Reshaping a minibinder against futalosine hydrolase

The binder covered a mixed surface on futalosine hydrolase from Bacteroidota: a largely hydrophobic helix, the strand beside it, and charged side chains on neighboring helices. Every structure and binding call here came from computation, and none from an experiment.

Target sequence: MRVFITAATVGEWMPCFTRLDKLYTEKSRRFKVYFHQSGVGMLASTFSLAKLVLEEKPDLLLQAGLAGCFDTSIDLGKIVAVEKDLAGDIGVEENGKWRDLFNMKLERSNYHPYEKAALPNQHIEKFNLLKLKTVKGITVNEITTRKERIKQLVKKFDPITESMEGAALHYVCRSTGTPFMQIRALSNYVGERDKSKWLMREALDNLNTALIKYIHKLYKMA

Starting minibinder, 87 residues: MSLDEQIEILARLRRWVLRQAIKGRLPHDTAEQFAESQAFLGFSPAAVRYLARFTREVRAMTRAEARAELGNRPGEEERIRRRVAEA

Backbone model:
């Protein structure tokens, strides 16, 4: 079994890289963990993930990262699994209303890899080994700061997470039939510009502790 | 983290960097991310500087040069230790 841990930045998986048992990275003949840097944003991550999948044919592609959270009732530092993702900022705003690609009829809502205008993870039940809270995510090219835009996104999509890479993972893996998981640590509430209120170090530690536990459970399944 | 533990991890990261370059998957900003990463808690500044510098060196290598460097395993940790001391 060949498992790839991918993240936009090396810092998002580095603690896992340093702590993970050599059984999983070097010694086992039947199970091996690899690390990958996808880059930030939909363009870089779509290209790098597609290249990775086509060249390496992973048995499981595990995306790890930080994310913004739309729901202030959920504590920062929590680890969630994204069961469904979509591009939240591909469309047009006309007459005060946001219309996405599907509303514009520029894409069909049920043509593969899309299902009901989104990118669900059909593998979530099998691979949510830590029994993480499952959430809907959106992916953006522009990090959301404006209160009006937050309200539009919440009303239209009812998301929990905001990332810059999640939909790229779901799109690539659904298009190629690659099993995958998106695991996110909630580092900040969407719209918060005071970075002193962001929970960066604890979120990264929680994320990487979860990755190590995940790999251990996955090894026992394989 | 002891210096010996840091050198062992740097050896693994060095090999990771070389493998990405051999596969054409080493992003151009990886060195800067190593230099700026908050995830390097417990590493000396010299160890971080070494890794960032080595990553930039690998970026300039051909795939053949990166393969040769990856295969140069005897004495790897001692060479890293020397370069960290110089960083």
């Amino acid at each position: 079994m060949r498992v790839f841990i991918t993240a936009a930045t090396v810092g998002e998986w580095m603690p896992c890289f340093t702590r993970l048992d050599k059984l999983y990275t070097e010694k086992s003949r039947r199970f091996k963990v690899y690390f990958h840097q996808s880059g930030v944003g939909m363009l870089a991550s779509t290209f790098s993930l597609a290249k990775l999948v086509l060249e390496e044919k992973p048995d499981l592609l595990l995306q790890a990262g930080l994310a913004g959270c739309f729901d202030t009732s959920i504590d920062l530092g929590k680890i969630v699994a994204v069961e469904k993702d979509l591009a939240g900022d591909i469309g047009v705003e006309e007459n005060g209303k946001w219309r996405d690609l599907f509303n514009m009829k520029l894409e069909r809502s049920n043509y593969h890899p899309y299902e009901k205008a989104a990118l669900p993870n059909q593998h979530i039940e099998k691979f949510n080994l830590l029994k993480l809270k499952t959430v809907k995510g959106i992916t953006v090219n522009e990090i959301t700061t404006r209160k009006e835009r937050i309200k539009q996104l919440v009303k239209k999509f009812d998301p929990i997470t905001e990332s810059m890479e999640g939909a790229a993972l779901h799109y690539v893996c659904r298009s190629t039939g690659t099993p995958f998981m998106q695991i996110r640590a909630l580092s900040n509430y969407v719209g918060e510009r005071d970075k002193s209120k962001w929970l960066m170090r604890e979120a990264l530690d929680n994320l990487n502790t979860a990755l190590i536990k995940y790999i251990h459970k996955l090894y026992k399944m394989a | 983290m002891s210096l010996d533990e840091q050198i062992e991890i740097l050896a693994r990261l060095r090999r990771w960097v070389l493998r990405q370059a051999i596969k054409g998957r080493l992003p151009h900003d990886t060195a800067e991310q190593f230099a700026e990463s908050q995830a390097f808690l417990g590493f000396s500044p010299a160890a971080v500087r070494y890794l960032a510098r080595f990553t930039r060196e690998v970026r300039a290598m051909t795939r053949a040069e990166a393969r040769a460097e990856l295969g140069n395993r005897p004495g790897e940790e001692e060479r890293i230790r020397r370069r960290v001391a110089e960083a």

Two binder helices and the loop between them lay across this site. Target Val10, Met14 and Phe17 formed its greasy center and Gln37 sat on the strand, while Lys22, Glu55, Glu56 and Arg201 supplied charges around the edge. Each design below made one substitution in the running best, initially the starting sequence.

1. Variant R25Y was predicted to behave as a compromised binder. Arg25, in the binder's loop, had formed salt bridges with target Glu55 and Glu56. Tyrosine rested against target His36, Lys51 and Leu52 and hydrogen-bonded to Glu55 and the backbone of Lys51 and Leu52. These new contacts apparently could not replace a positive charge facing two carboxylates, and Arg25 stayed.

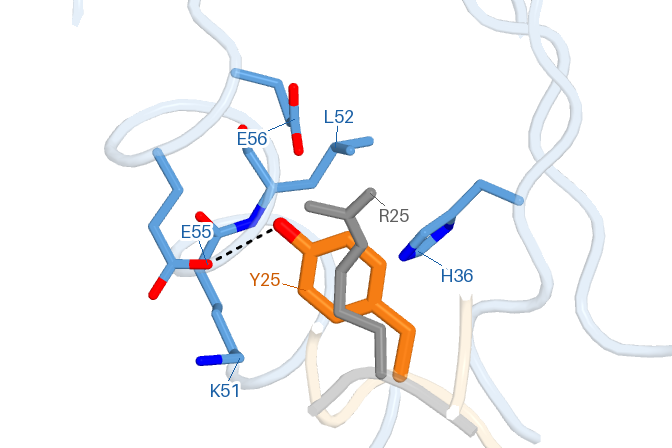
R25Y near target Lys51, Leu52, Glu55 and Glu56, with the old side chain in gray, the new one in orange and target residues in blue. Throughout, dashed lines are the polar contacts of just the one model drawn; the text goes by what most predictions agree on, which may be fewer bonds.

2. In the model, the P27L variant was a better binder than the running best. Proline and leucine at this binder loop position both leaned on target Gln37, so the contacts alone did not explain the gain. Leucine may have fitted that surface more comfortably, or removing proline's ring may have freed the backbone. P27L was carried forward as the new running best.

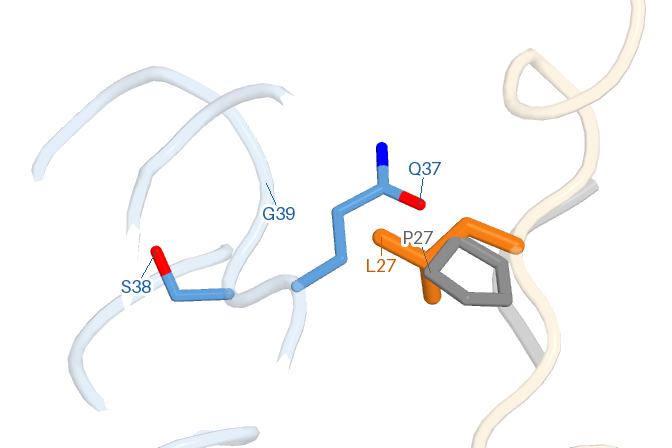
P27L beside target Gln37, Ser38 and Gly39.

3. The call for G24D was that predicted binding stayed roughly flat. Gly24, in the binder's loop, had only grazed target Lys51. Aspartate hydrogen-bonded to that lysine, but the bond involved backbone, and no salt bridge appeared. Placing an acid near a lysine did not guarantee a charge pair, and the glycine was kept.

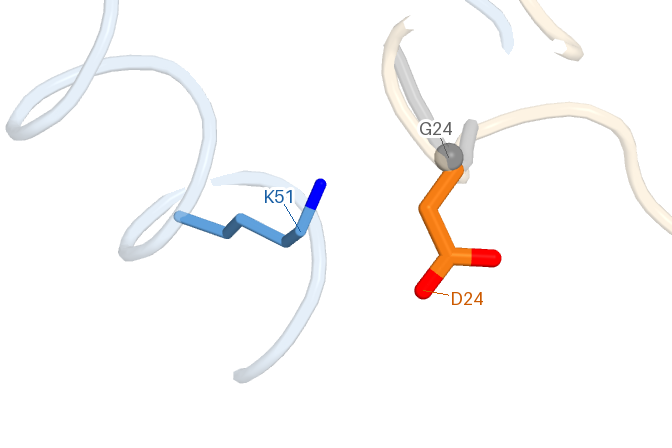
G24D beside target Lys51.

4. Next came Q33R, which hurt modelled binding. Gln33, on the binder's second helix, had touched target Thr9 and hydrogen-bonded to both Gln37 and the Val10 backbone. Arginine kept only the Thr9 contact, and binder Phe40 also lost touch with target Arg201. Glutamine's amide can both donate and accept hydrogen bonds, which probably suited this spot better than a longer side chain that only donates.

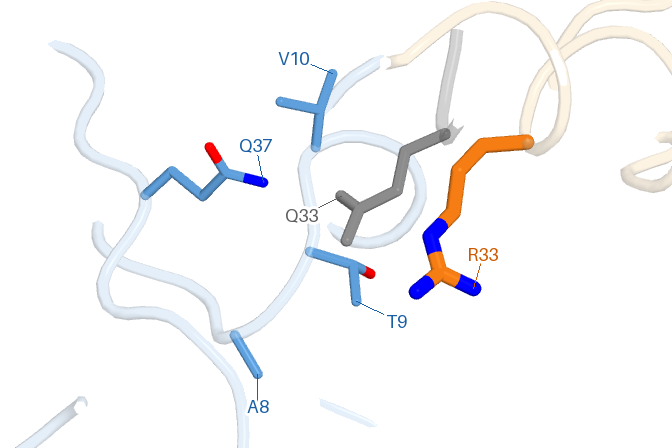
Q33R among target Thr9, Val10 and Gln37.

5. K23F, compared with the running best, was predicted to reduce affinity. Lys23, at the end of the binder's first helix, had formed a salt bridge with target Glu56. Phenylalanine lost it, though the backbone hydrogen bond to target Lys51 survived. The binder shifted, bringing its Trp16 and His28 against target Gln37, while its Arg25 lost the bridge to Glu55. The lysine's charge may have helped hold this edge in place.

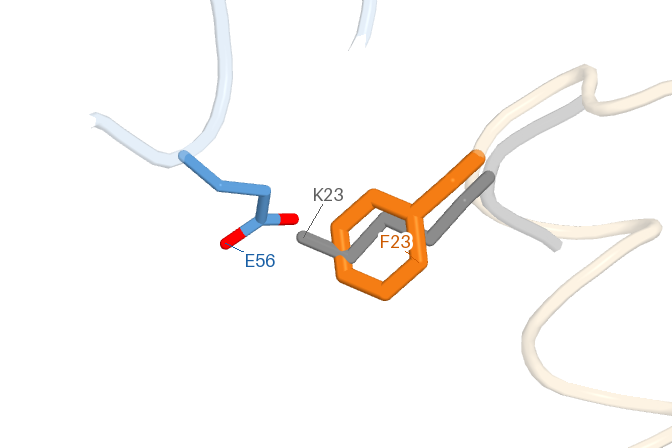
K23F beside target Glu56.

6. Variant E8P came out as a weaker binder in the prediction. Glu8, on the binder's first helix, had paired with target Lys22, whereas proline made no lasting contact. Farther away, binder Arg25 lost its bridge to target Glu55. Proline both removes the charge and tends to disrupt a helix, and this design could not separate the two effects.

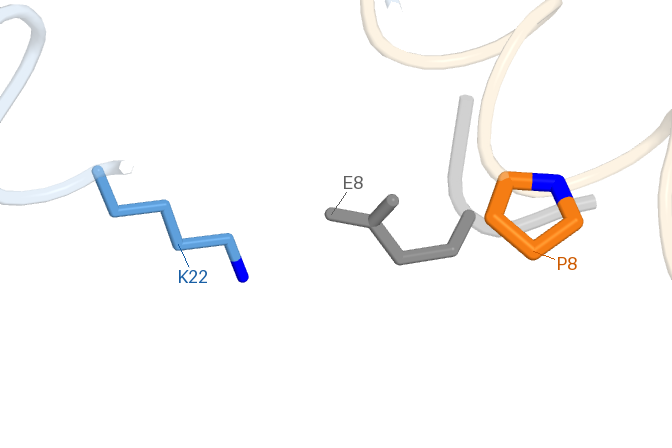
E8P beside target Lys22.

7. Against this target, the D29E variant was modelled as a worse binder than the running best. Asp29, early in the binder's second helix, had hydrogen-bonded to target Gln37. Glutamate kept that bond and also reached target Thr9 and Val10, but the binder moved and its Arg25 lost the bridge to target Glu55. One extra methylene may have been enough to push the interface out of register.

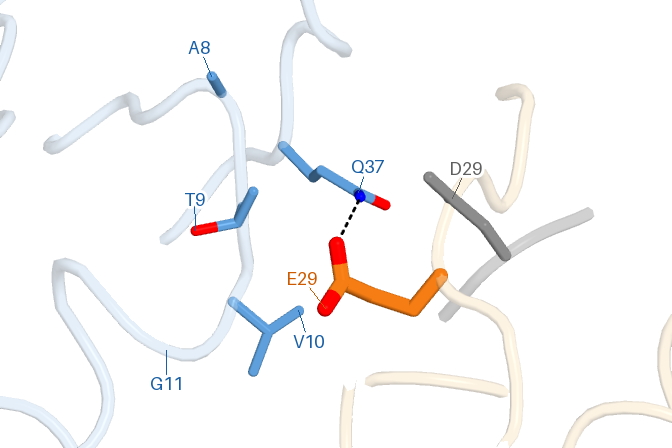
D29E near target Thr9, Val10 and Gln37.

8. For F34I, predicted binding was down. Phe34, on the binder's second helix, had spanned target Val10 and Met14, while isoleucine reached only Val10. Binder His28 gained contacts with target Gln37, and binder Arg25 lost its bridge to Glu55. Both side chains are hydrophobic, so the likely difference lay in the ring's size and shape.

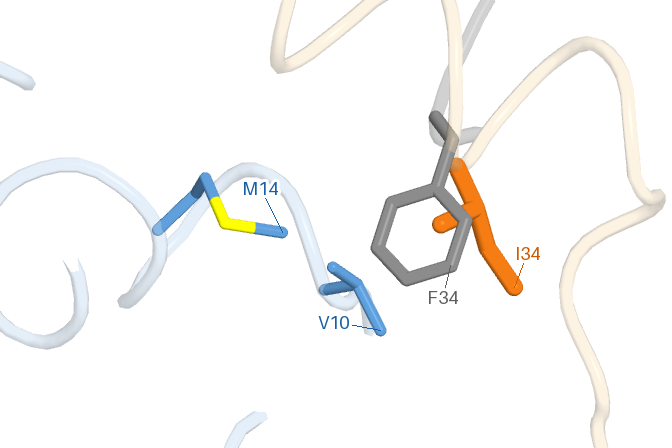
F34I against target Val10 and Met14.

9. As for R15K, it left computed binding about unchanged. Arg15, on the binder's first helix, had only brushed target Glu26, and lysine made no persistent contact. The swap preserved the positive charge and had little interaction to lose, which probably explained the tie. It was not carried forward.

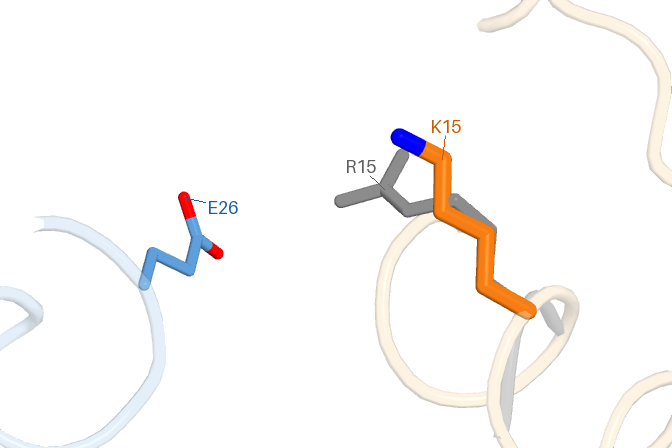
R15K near target Glu26.

10. A39W was predicted to preserve the affinity of the running best. In that design, Ala39 on the binder's second helix made only glancing contact with target Arg201. Tryptophan, for all its bulk, found no stable partner on the target. A large ring generally needs a surface to bury itself against, and alanine stayed.

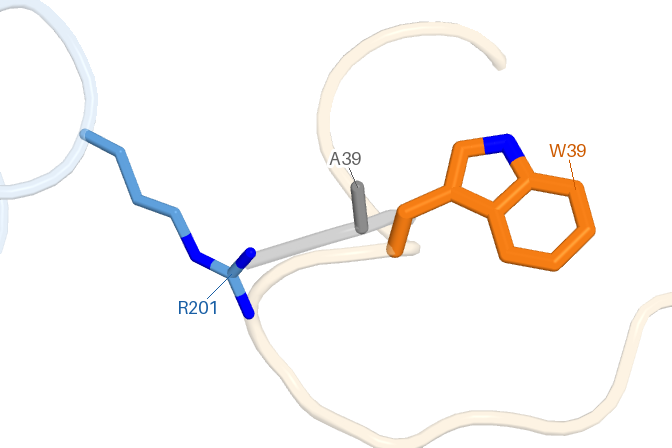
A39W near target Arg201.

11. Variant K23M behaved in the model as a compromised binder. Like phenylalanine at this binder position, methionine kept the backbone bond to target Lys51 but lost the salt bridge to Glu56. The binder shifted again, and its Arg25 again let go of target Glu55. Methionine resembles lysine in length and flexibility, which strengthened the inference that the missing charge was the problem.

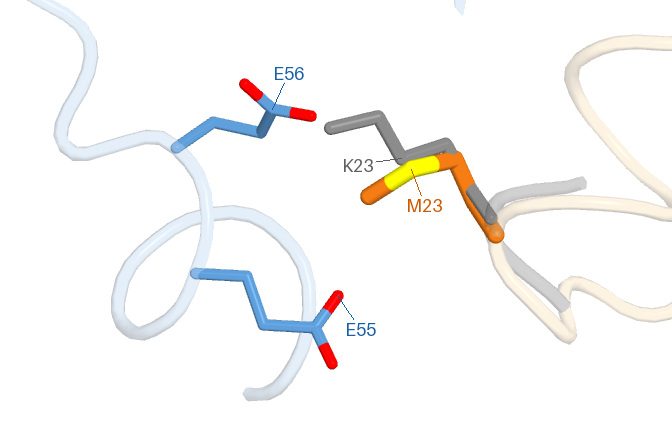
K23M near target Glu55 and Glu56.

12. The L41N variant was predicted to be about as good a binder as the running best. Leu41, on the binder's second helix, had rested on target Met14 and Pro15, while asparagine merely skimmed Arg201. Binder Phe40 left target Arg201 and Leu204 for Met14, perhaps making up for the lost leucine. Leu41 was retained.

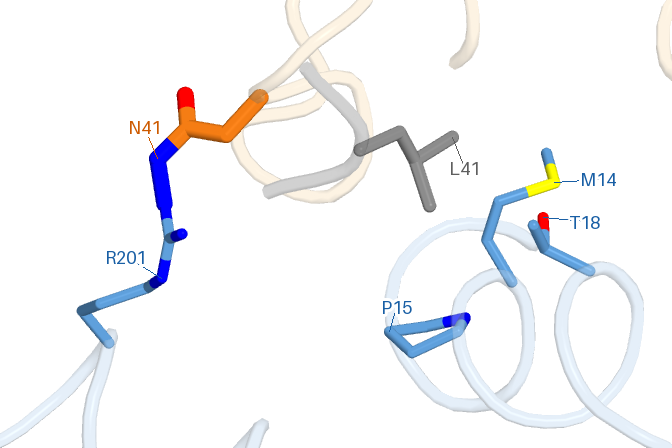
L41N near target Met14, Pro15 and Arg201.

13. The computed call for A39V was flat. Valine traded the binder alanine's faint contact with target Arg201 for one with Gly11, without a clear benefit. With alanine, valine and tryptophan all faring alike, this position seemed to contribute little, and the running best stood.

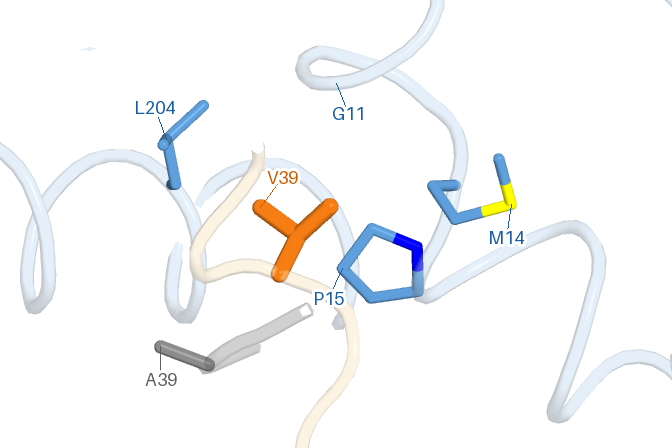
A39V near target Gly11, Met14 and Pro15, with the old binder laid onto the new pose.

14. Then came L27F, which made little difference to predicted binding. Phenylalanine extended the binder loop's contact from target Gln37 to Ser38 and Gly39. However, binder Asp29 and Gln33 both lost their hydrogen bonds to Gln37, among other small rearrangements. The broader contact may have been offset by those lost bonds, and Leu27 stayed.

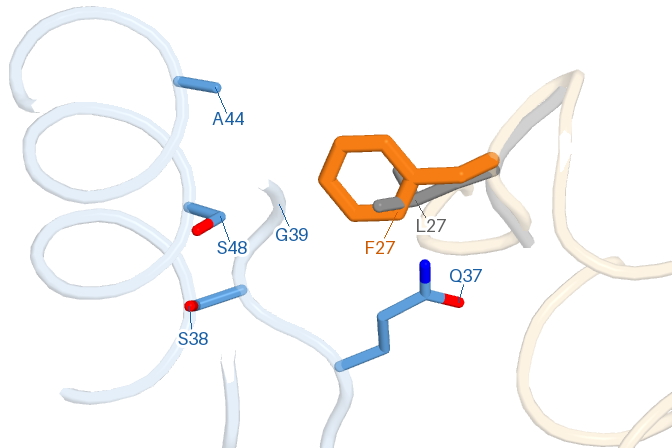
L27F beside target Gln37, Ser38 and Gly39.

15. F40Y, compared with the running best, was predicted to enhance affinity. Phe40, on the binder's second helix, had lain against target Arg201 and Leu204. Tyrosine gave up Leu204 but stayed against Arg201, and added hydrogen bonds to the Arg201 backbone and to Asp205. Binder Ser37 also came into contact with target Met14. The hydroxyl probably let the ring engage this polar rim, and F40Y joined P27L in the running best.

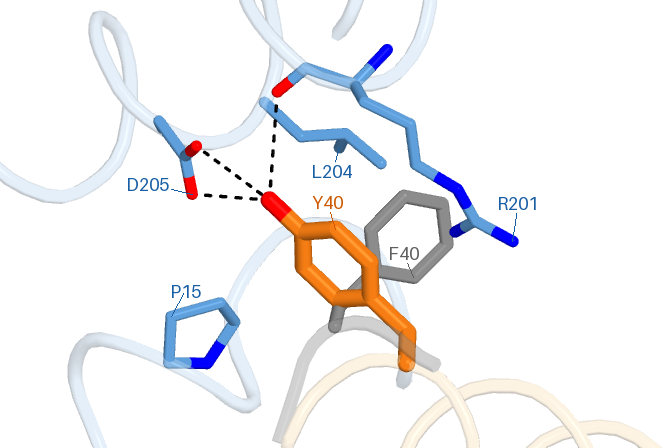
F40Y among target Arg201, Leu204 and Asp205.

16. Variant F34I, now made alongside Tyr40, was predicted to behave as a weaker binder. Isoleucine again held target Val10 and lost Met14. As before, binder His28 moved against target Gln37 and binder Arg25 lost its bridge to Glu55. Seeing this in two backgrounds supported the idea that the phenylalanine ring helped seat the binder, and Phe34 was kept.

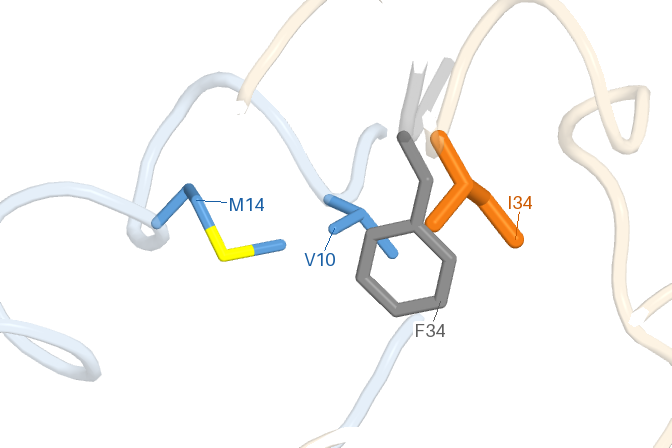
F34I in the Tyr40 background, against target Val10 and Met14.

The best design overall carried P27L and F40Y. It was predicted to bind far better than the starting sequence, and its interface was modelled with confidence.

Final sequence: MSLDEQIEILARLRRWVLRQAIKGRLLHDTAEQFAESQAYLGFSPAAVRYLARFTREVRAMTRAEARAELGNRPGEEERIRRRVAEA

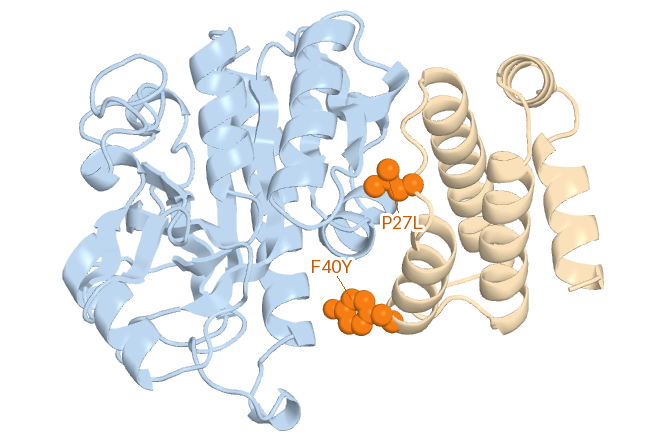
The final complex, with the target in pale blue, the binder in pale orange and the side chains that differ from the start as orange spheres.

The predictions favored a binder that covered the target's hydrophobic center with large side chains. Binder Phe34 bridged target Val10 and Met14 and was preferred over isoleucine. Binder Ile9, Arg12, Leu13 and Trp16 covered the adjoining surface, including target Trp13, Phe17, Thr18 and Phe35, although none of the four was varied.

Around that center, the models favored closely matched polar groups. Binder Lys23 and Arg25 supplied positive charge opposite target Glu55 and Glu56, and binder Glu8 paired with target Lys22. Target Gln37 was hydrogen-bonded by binder Asp29, Thr30 and Gln33, with leucine beside it at binder position 27, where phenylalanine did about as well. At binder position 40, tyrosine offered a ring for target Arg201 and a hydroxyl for the polar groups there, including Asp205.

The predictions argued against removing the charge at binder positions 23 or 25, lengthening the side chains at 29 or 33, and putting proline into the helix at 8. Binder positions 15, 24, 39 and 41 tolerated the substitutions tried but gained nothing. Extra contacts alone were a poor guide, and the models favored additions that left the existing salt bridges and hydrogen bonds intact.